# Editing a minibinder against a Fibrobacter DUF6884 protein

How do you cover a surface that mixes oily side chains with charges? The DUF6884 domain-containing protein from an unclassified Fibrobacter presents aromatic rings and nonpolar strand residues alongside acids and bases. A binder has to shield the oily parts from water while leaving polar groups either wet or paired.

The target sequence, possibly one domain of the protein: MGRIIGLVACSKKKNPEAASDKDKAFPAQDMYKGNIFLKSREYAETNCDDWFILSGKYGLLEKNEEISYYNSYLKDKPAAARREWCTDVLRALEKKGFDLKEDFFIILGGFPYYEYLQKHLNGRVFKCYSGGIYLDTIKDEFFLWKMPQS

The starting minibinder, 91 residues in three helices: GRKEKIEAVKALVETAKGIFNVADELKKSGSLSARRAVVELWSTVQDITAEIANLVGQVTGKHYNLLDDEDEEAEESLKAELKDLREVRAQ

The two are predicted to dock like this:
């Protein structure tokens, strides 16, 4: 039976303690402090059977894998490097025993993360908004709208 | 024109509300097929919200990059403009 797997893109904003002591390691999920990452993690924890981090530097990370501060962004790399990154992520998923066609993947990240991945995975891209479409903020506003009674 | 875009936004909002309601009911099942269907419905709402943001941007002259990690205020800005459009009555 297939699983629902979250793939959560990292953020530029990092743990301040990691930035001030670059030799100190933290679990990957505690490294990233961007609002979109935090909302995407919350979504994955609530709605997926397991989840992993998409790191521009490291590829596919376990959420508890310890890493140190880094400053490398996938969006800043040329297309060939972004394709190679995608290949590395796909192979890491297969090494973990996932089936790219039978499992269901939710890519919670922006264009550099999903542009090549989505072509090779069974799943969907969730475009993780600041505050997020799947968070109560924008949903609450939609339910305040009333259509004219025609 | 401006009026036509606002009417399109209203129609898209009503569609999104309906999909949220269906997704919330399906989420209660917990079966794998229902959970996958919820993902599909939420993906559809995301596309609708992107189109709403596009139309609102055309009406207001603003640009909303809901997928930009560095634009942490995009959703709140869109929400504020939607609130203004909801409260403004046509002259």
């Amino acid at each position: 039976m297939g699983r629902i797997i979250g793939l959560v893109a990292c953020s530029k904003k990092k743990n301040p303690e990691a930035a001030s002591d670059k030799d100190k390691a933290f679990p990957a999920q505690d490294m990233y402090k961007g609002n979109i990452f935090l909302k995407s993690r919350e979504y994955a924890e609530t709605n997926c059977d397991d989840w992993f981090i998409l790191s521009g530097k490291y590829g596919l990370l376990e959420k508890n894998e310890e890493i140190s501060y880094y400053n490398s962004y996938l969006k800043d790399k040329p297309a060939a490097a972004r394709r190679e990154w995608c290949t590395d992520v796909l192979r890491a998923l297969e090494k973990k025993g996932f089936d790219l066609k039978e499992d269901f993947f939710i890519i919670l990240g922006g264009f550099p993360y999903y542009e090549y991945l989505q072509k090779h995975l069974n799943g969907r891209v969730f475009k993780c908004y600041s505050g997020g479409i799947y968070l109560d903020t924008i949903k609450d506003e939609f339910f305040l709208w009333k259509m004219p009674q025609s | 024109g401006r009026k036509e875009k606002i009417e399109a936004v209203k129609a898209l909002v009503e569609t999104a509300k309906g999909i949220f309601n269906v997704a919330d009911e399906l989420k209660k099942s917990g079966s794998l097929s229902a959970r996958r269907a919820v993902v599909e419905l939420w993906s559809t709402v995301q596309d609708i919200t992107a189109e709403i943001a596009n139309l609102v941007g055309q009406v207001t002259g603003k640009h909303y990059n809901l997928l930009d990690d560095e634009d942490e205020e995009a959703e709140e800005s869109l929400k504020a403009e939607l609130k203004d459009l909801r409260e403004v009555r046509a002259q």

All structures and binding effects here come from computation, not measurement. Each candidate is built from, and compared with, the parent sequence, meaning the best design so far. Edited positions always belong to the binder.

## Isoleucine in place of Ala16, phenylalanine in place of Leu82

Engineered into the parent sequence, these edits loosen predicted binding. Ala16 and Leu82 both rest against the target's Phe142, and Leu82 also meets its Glu141 and Trp145. The candidate has no reliable placement on the target. Two larger side chains may crowd Phe142, but neither can be blamed alone.

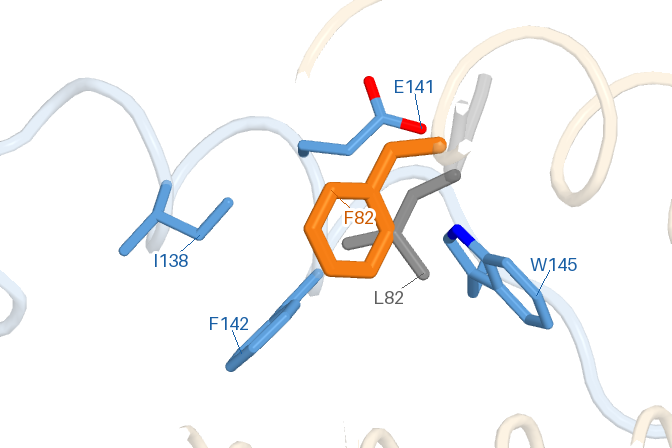
Phenylalanine (orange) in place of Leu82 (gray), overlaid on the parent pose, with target Ile138, Glu141, Phe142 and Trp145 in blue. Each close-up shows one of several predicted models, with close polar atoms joined by dashes; only those that persist from model to model count as bonds in the text.

## Phenylalanine in place of Ala16, threonine in place of Glu75

The way I see it, this pair is a non-event for predicted binding. Phe16 keeps the target's Phe142 and reaches its Lys139, while position 75 trades target Gly131 and Thr137 for Ile138. The binder's Asp24 loses its salt bridge to Lys139, so gains and losses may cancel. Neither edit is kept.

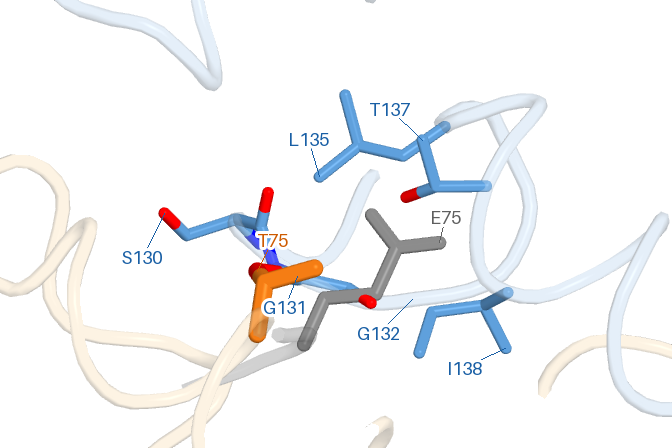
Threonine in place of Glu75, with target Gly131, Thr137 and Ile138.

## Lysine in place of Val39, serine in place of Leu66

As long as these edits are included, the binder is expected to underperform the parent sequence. Val39 sits against target Phe104, Ile106 and Arg124, and Leu66 against target Tyr129. No dependable pose emerges, but lysine would bring positive charge to an oily patch beside an arginine, and serine would cover less of the tyrosine.

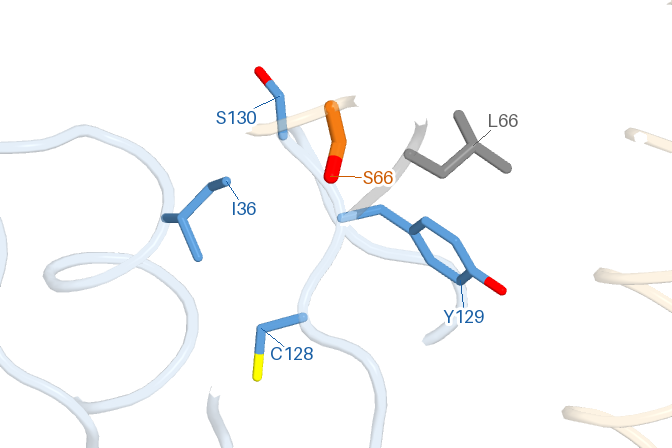
Serine in place of Leu66, overlaid on the parent pose, with target Cys128, Tyr129 and Ser130.

## Leucine in place of Glu14

Applied to this binder, leucine at 14 is predicted to be beneficial for binding. Both side chains reach from helix 1 to the target's Met147, although the binder's Lys10 now loses that contact. Leucine probably suits methionine's nonpolar side chain better than a carboxylate does. The edit carries forward.

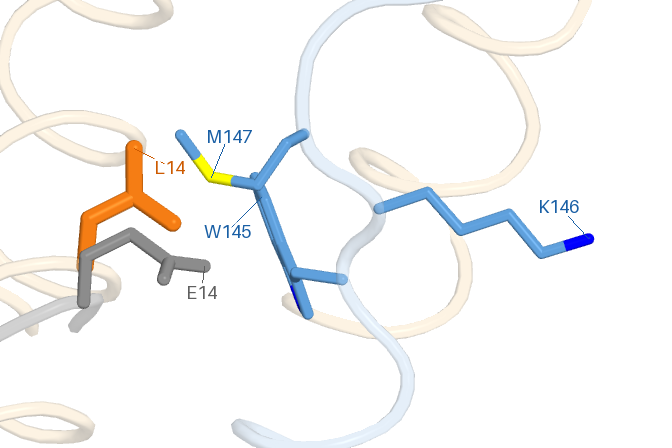
Leucine in place of Glu14, with target Trp145, Lys146 and Met147.

## Tryptophan in place of Arg35, valine in place of Ile52

Built into the parent sequence, this pair weakens modelled binding. Arg35 lies against target Ile4 and forms a salt bridge with target Asp49, while Ile52 touches target Phe142. The new pose is uncertain, but tryptophan cannot supply the charge, and valine has less reach. Either could matter.

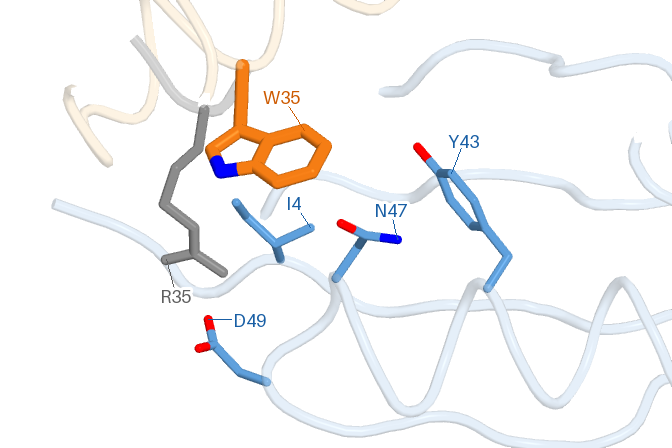
Tryptophan in place of Arg35, with target Ile4, Tyr43, Asn47 and Asp49.

## Isoleucine in place of Lys17, lysine in place of Glu75

I read these edits as a large loss for predicted binding. Lys17 lies along target Phe142 and Phe143 and hydrogen-bonds to the backbone of Trp145. Glu75 hydrogen-bonds to target Thr137. The candidate cannot be placed reliably, though removing one polar tip and reversing the other's charge could break both bonds.

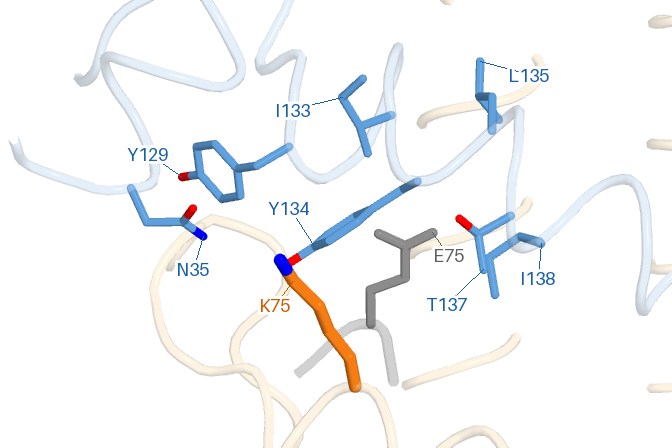
Lysine in place of Glu75, overlaid on the parent pose, with target Tyr134, Thr137 and Ile138.

## Threonine in place of Asp68

With this edit, the binder is expected to track the parent sequence closely. Asp68, in a loop, only grazes target Ile36, and threonine brushes that residue and Ser130. The binder's Asp69 gains a contact with target Gly34, apparently to little effect. The parent sequence stays.

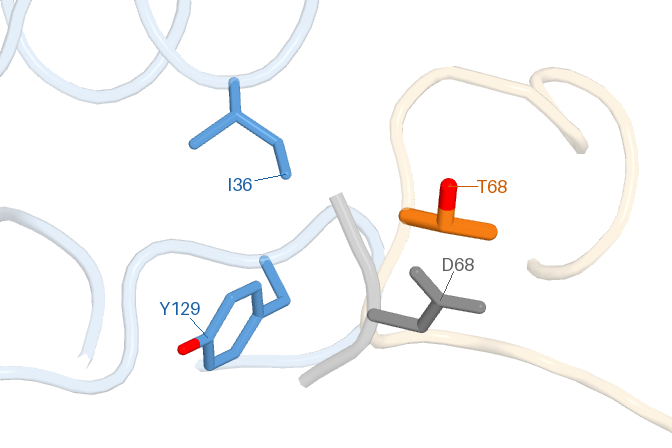
Threonine in place of Asp68, with target Ile36 and Tyr129.

## Isoleucine in place of Arg36, leucine in place of Arg89

Together, these edits are predicted to benefit binding. Position 36 gives up a hydrogen bond to the backbone of target Glu102, keeps Phe104 and adds Ile4. Leu89 meets target Trp145, where arginine had no lasting contact. Added nonpolar contact at either site may explain the gain, and both edits carry forward.

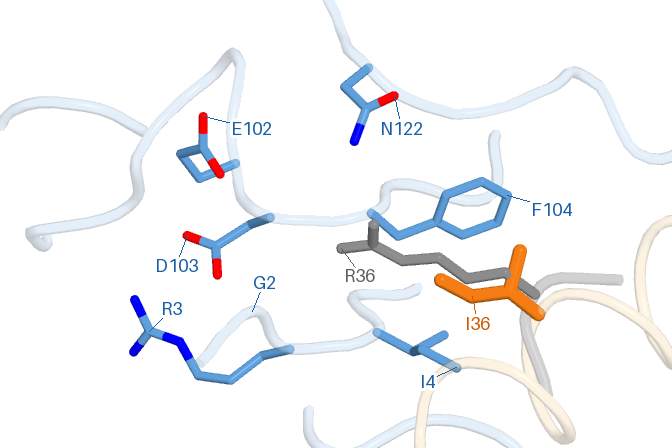
Isoleucine in place of Arg36, with target Ile4, Glu102 and Phe104.

## Glutamine in place of Phe20, isoleucine in place of Ser43

Introduced into the parent sequence, this pair preserves predicted binding. Phe20 nestles among target Leu135, Lys139, Phe142 and Phe143, whereas glutamine only skims Asp136 and Lys139. Position 43 loses a hydrogen bond to target Arg124 but adds contact with Phe126. The binder shifts, and new contacts elsewhere may compensate. Neither edit is kept.

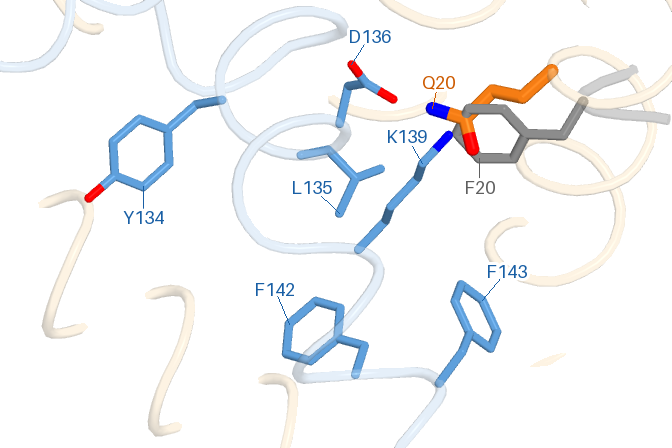
Glutamine in place of Phe20, with target Leu135, Asp136, Lys139, Phe142 and Phe143.

## Threonine in place of Asp68, methionine in place of Asp69

As I see it, this pair is a gain for computed binding. Local contacts do not explain why: Asp69 touched target Ile36, and neither new residue holds a steady contact. The pose shifts, exchanging contacts elsewhere, with the binder's Gln46 gaining a hydrogen bond to the backbone of target Val125. Both edits carry forward.

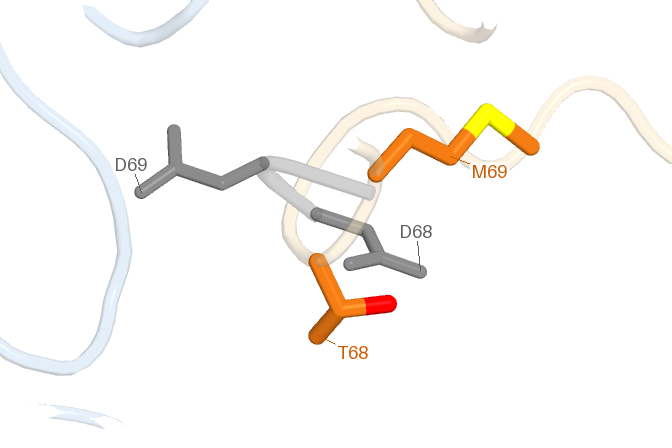
Methionine in place of Asp69 and threonine in place of Asp68, with the old binder overlaid on the new pose and no target residue near enough to draw.

## Glycine in place of Leu14, leucine in place of Arg35

With these edits included, the binder is expected to fall far behind the parent sequence. Leu14 covers target Trp145 and Met147, and Arg35 pairs with target Asp49. There is no trustworthy new pose. Glycine removes a side chain and may destabilize the helix, while leucine cannot form the salt bridge.

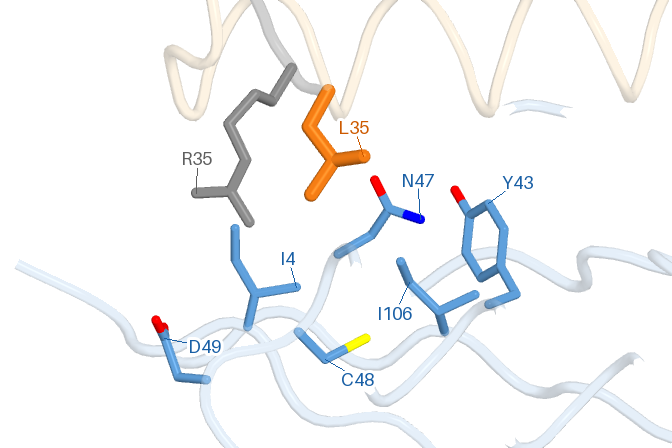
Leucine in place of Arg35, with target Ile4, Tyr43 and Asp49.

## Methionine in place of Leu66, phenylalanine in place of Glu81

Applied to this binder, the pair is predicted to help binding. Met66 keeps leucine's contact with target Tyr129, and position 81 goes from grazing that tyrosine to grazing target Ile138. The benefit may be indirect: the binder's Met69 gains target Gly110, and its Asp71 gains target Asn35 and a hydrogen bond to the backbone of target Ile36. Both edits carry forward.

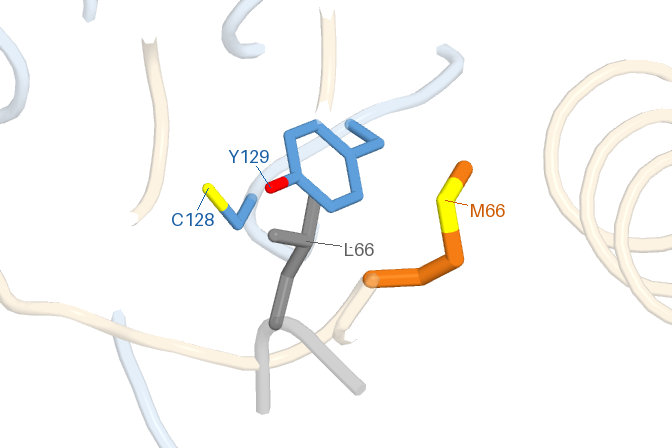
Methionine in place of Leu66, with target Cys128 and Tyr129.

## Glutamate in place of Gln46, aspartate in place of Met69

Engineered into the parent sequence, these edits leave modelled binding about the same. Glu46 keeps hydrogen bonds to target Lys127 and Ser130, loses the one to Val125 and adds contact with Phe126. Asp69 only brushes the area around target Ile36 and Gly110 where methionine rested. The surviving bonds may be enough, but the parent sequence stays.

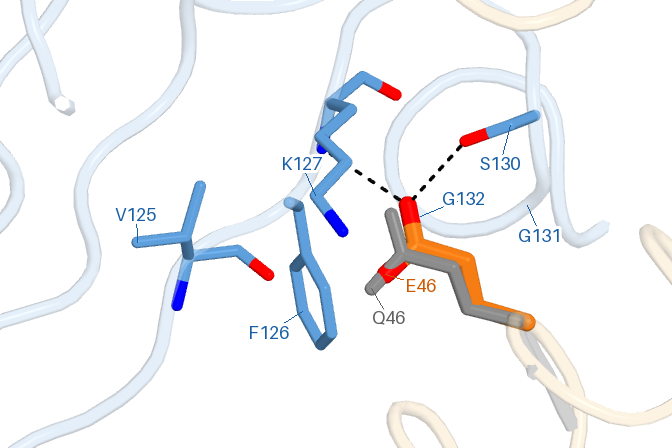
Glutamate in place of Gln46, with target Val125, Phe126, Lys127 and Ser130.

## Serine in place of Val13, histidine in place of Leu82

To my eye, this pair is a large loss for predicted binding. Position 13 keeps target Phe142 but releases Trp145, and position 82 moves from target Glu141 to Thr137. The binder's Lys10, Leu14 and Lys17 also lose Trp145. The more polar replacements seem to unsettle the whole cluster around that tryptophan.

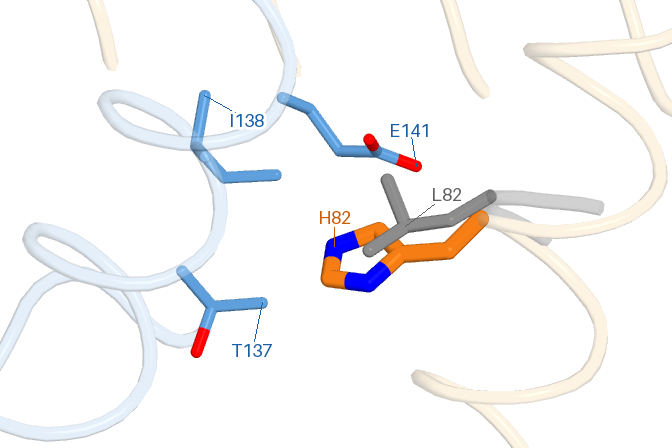
Histidine in place of Leu82, with target Thr137, Ile138 and Glu141.

## Isoleucine in place of Asp71, leucine in place of Ser77

As long as it carries these edits, the binder is predicted to trail the parent sequence. Asp71 hydrogen-bonds to the backbone of target Asn35 and Ile36, which an isoleucine side chain cannot do. Leu77 reaches target Tyr129, where serine had no steady partner, but that apparently fails to compensate.

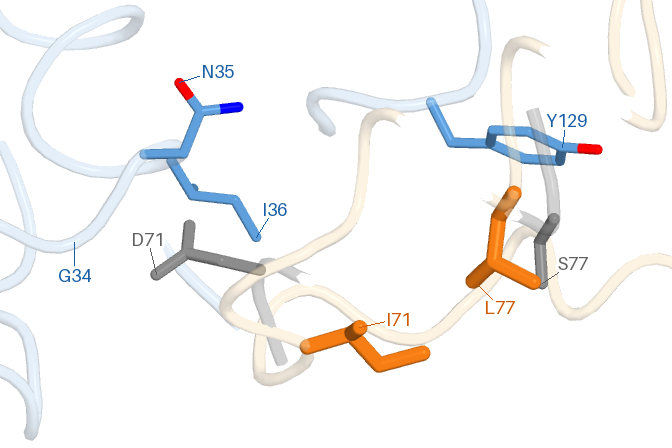
Isoleucine in place of Asp71 and leucine in place of Ser77, with target Gly34, Asn35, Ile36 and Tyr129.

## Phenylalanine in place of Leu32, asparagine in place of Phe81

In this binder, these edits are predicted to be strongly detrimental to binding. Phe32 keeps target Gly2 and Ile4 and adds Arg3, while position 81 loses its light touch on target Ile138. The binder's Leu67 and Asp71 lose contacts too, hinting at an indirect effect, though the contacts hardly explain so large a drop.

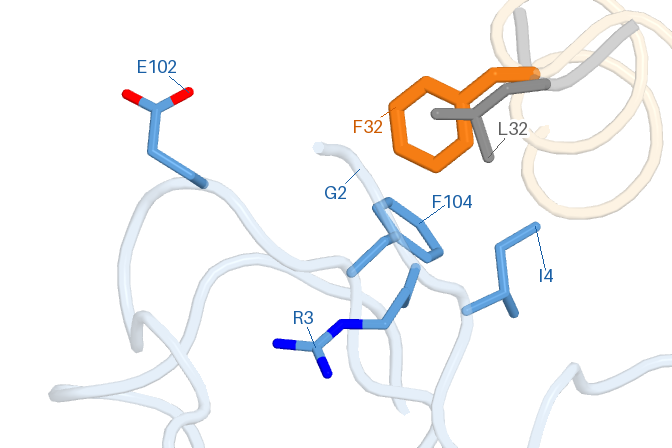
Phenylalanine in place of Leu32, with target Gly2, Arg3 and Ile4.

## Arginine in place of Lys17, histidine in place of Trp42

Built into the parent sequence, this pair maintains predicted binding. Arg17 reproduces lysine's contacts with target Phe142, Phe143 and the Trp145 backbone. His42 keeps target Tyr43, Phe126 and Leu135, loses Asn47 and adds a hydrogen bond to Tyr43. Both seem to retain the relevant chemistry, and neither is carried forward.

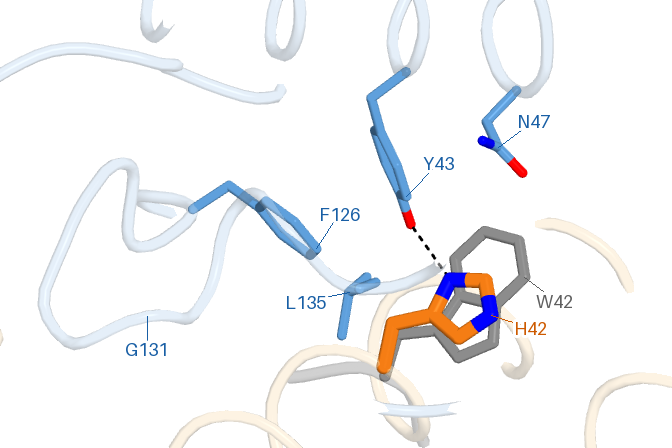
Histidine in place of Trp42, with target Tyr43, Asn47, Phe126 and Leu135.

## The resulting design

The best design overall carries Leu14, Ile36, Met66, Thr68, Met69, Phe81 and Leu89. It ranks far above the start in predicted binding, and its interface is modelled with confidence.

Its sequence: GRKEKIEAVKALVLTAKGIFNVADELKKSGSLSARIAVVELWSTVQDITAEIANLVGQVTGKHYNMLTMEDEEAEESLKAFLKDLREVLAQ

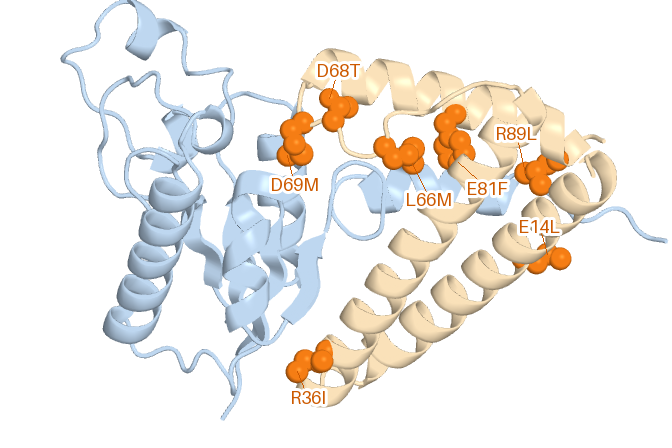
The whole final complex, with the target pale blue, the binder pale orange and side chains that differ from the start as orange spheres.

## What this target wants from a binder

The predictions favor nonpolar cover for the target's Phe142, Trp145 and Met147, supplied here by binder residues including Val13, Leu14 and Leu89. Of these, only leucine at 14 has its benefit isolated. Binder position 17 suits a long hydrogen-bond donor, lysine or arginine, that can pass the rings and reach the target backbone.

Along helix 2, they favor aliphatic residues at 32, 36 and 39 against the target's Ile4, Phe104 and Ile106 patch, with an aromatic ring at 42. They also favor specific polar partners: Arg35 for target Asp49, glutamine or glutamate at 46 for target Lys127 and Ser130, and, on helix 3, Asp71 for the backbone of target Asn35 and Ile36.

The warnings come from paired edits, so they are less certain for any one position. The predictions argue against oily replacements at binder positions 17, 35 and 71, a charge at 39, and small or polar residues at 13 and 14. They also favor leaving Leu32, Phe81 and Leu82 alone.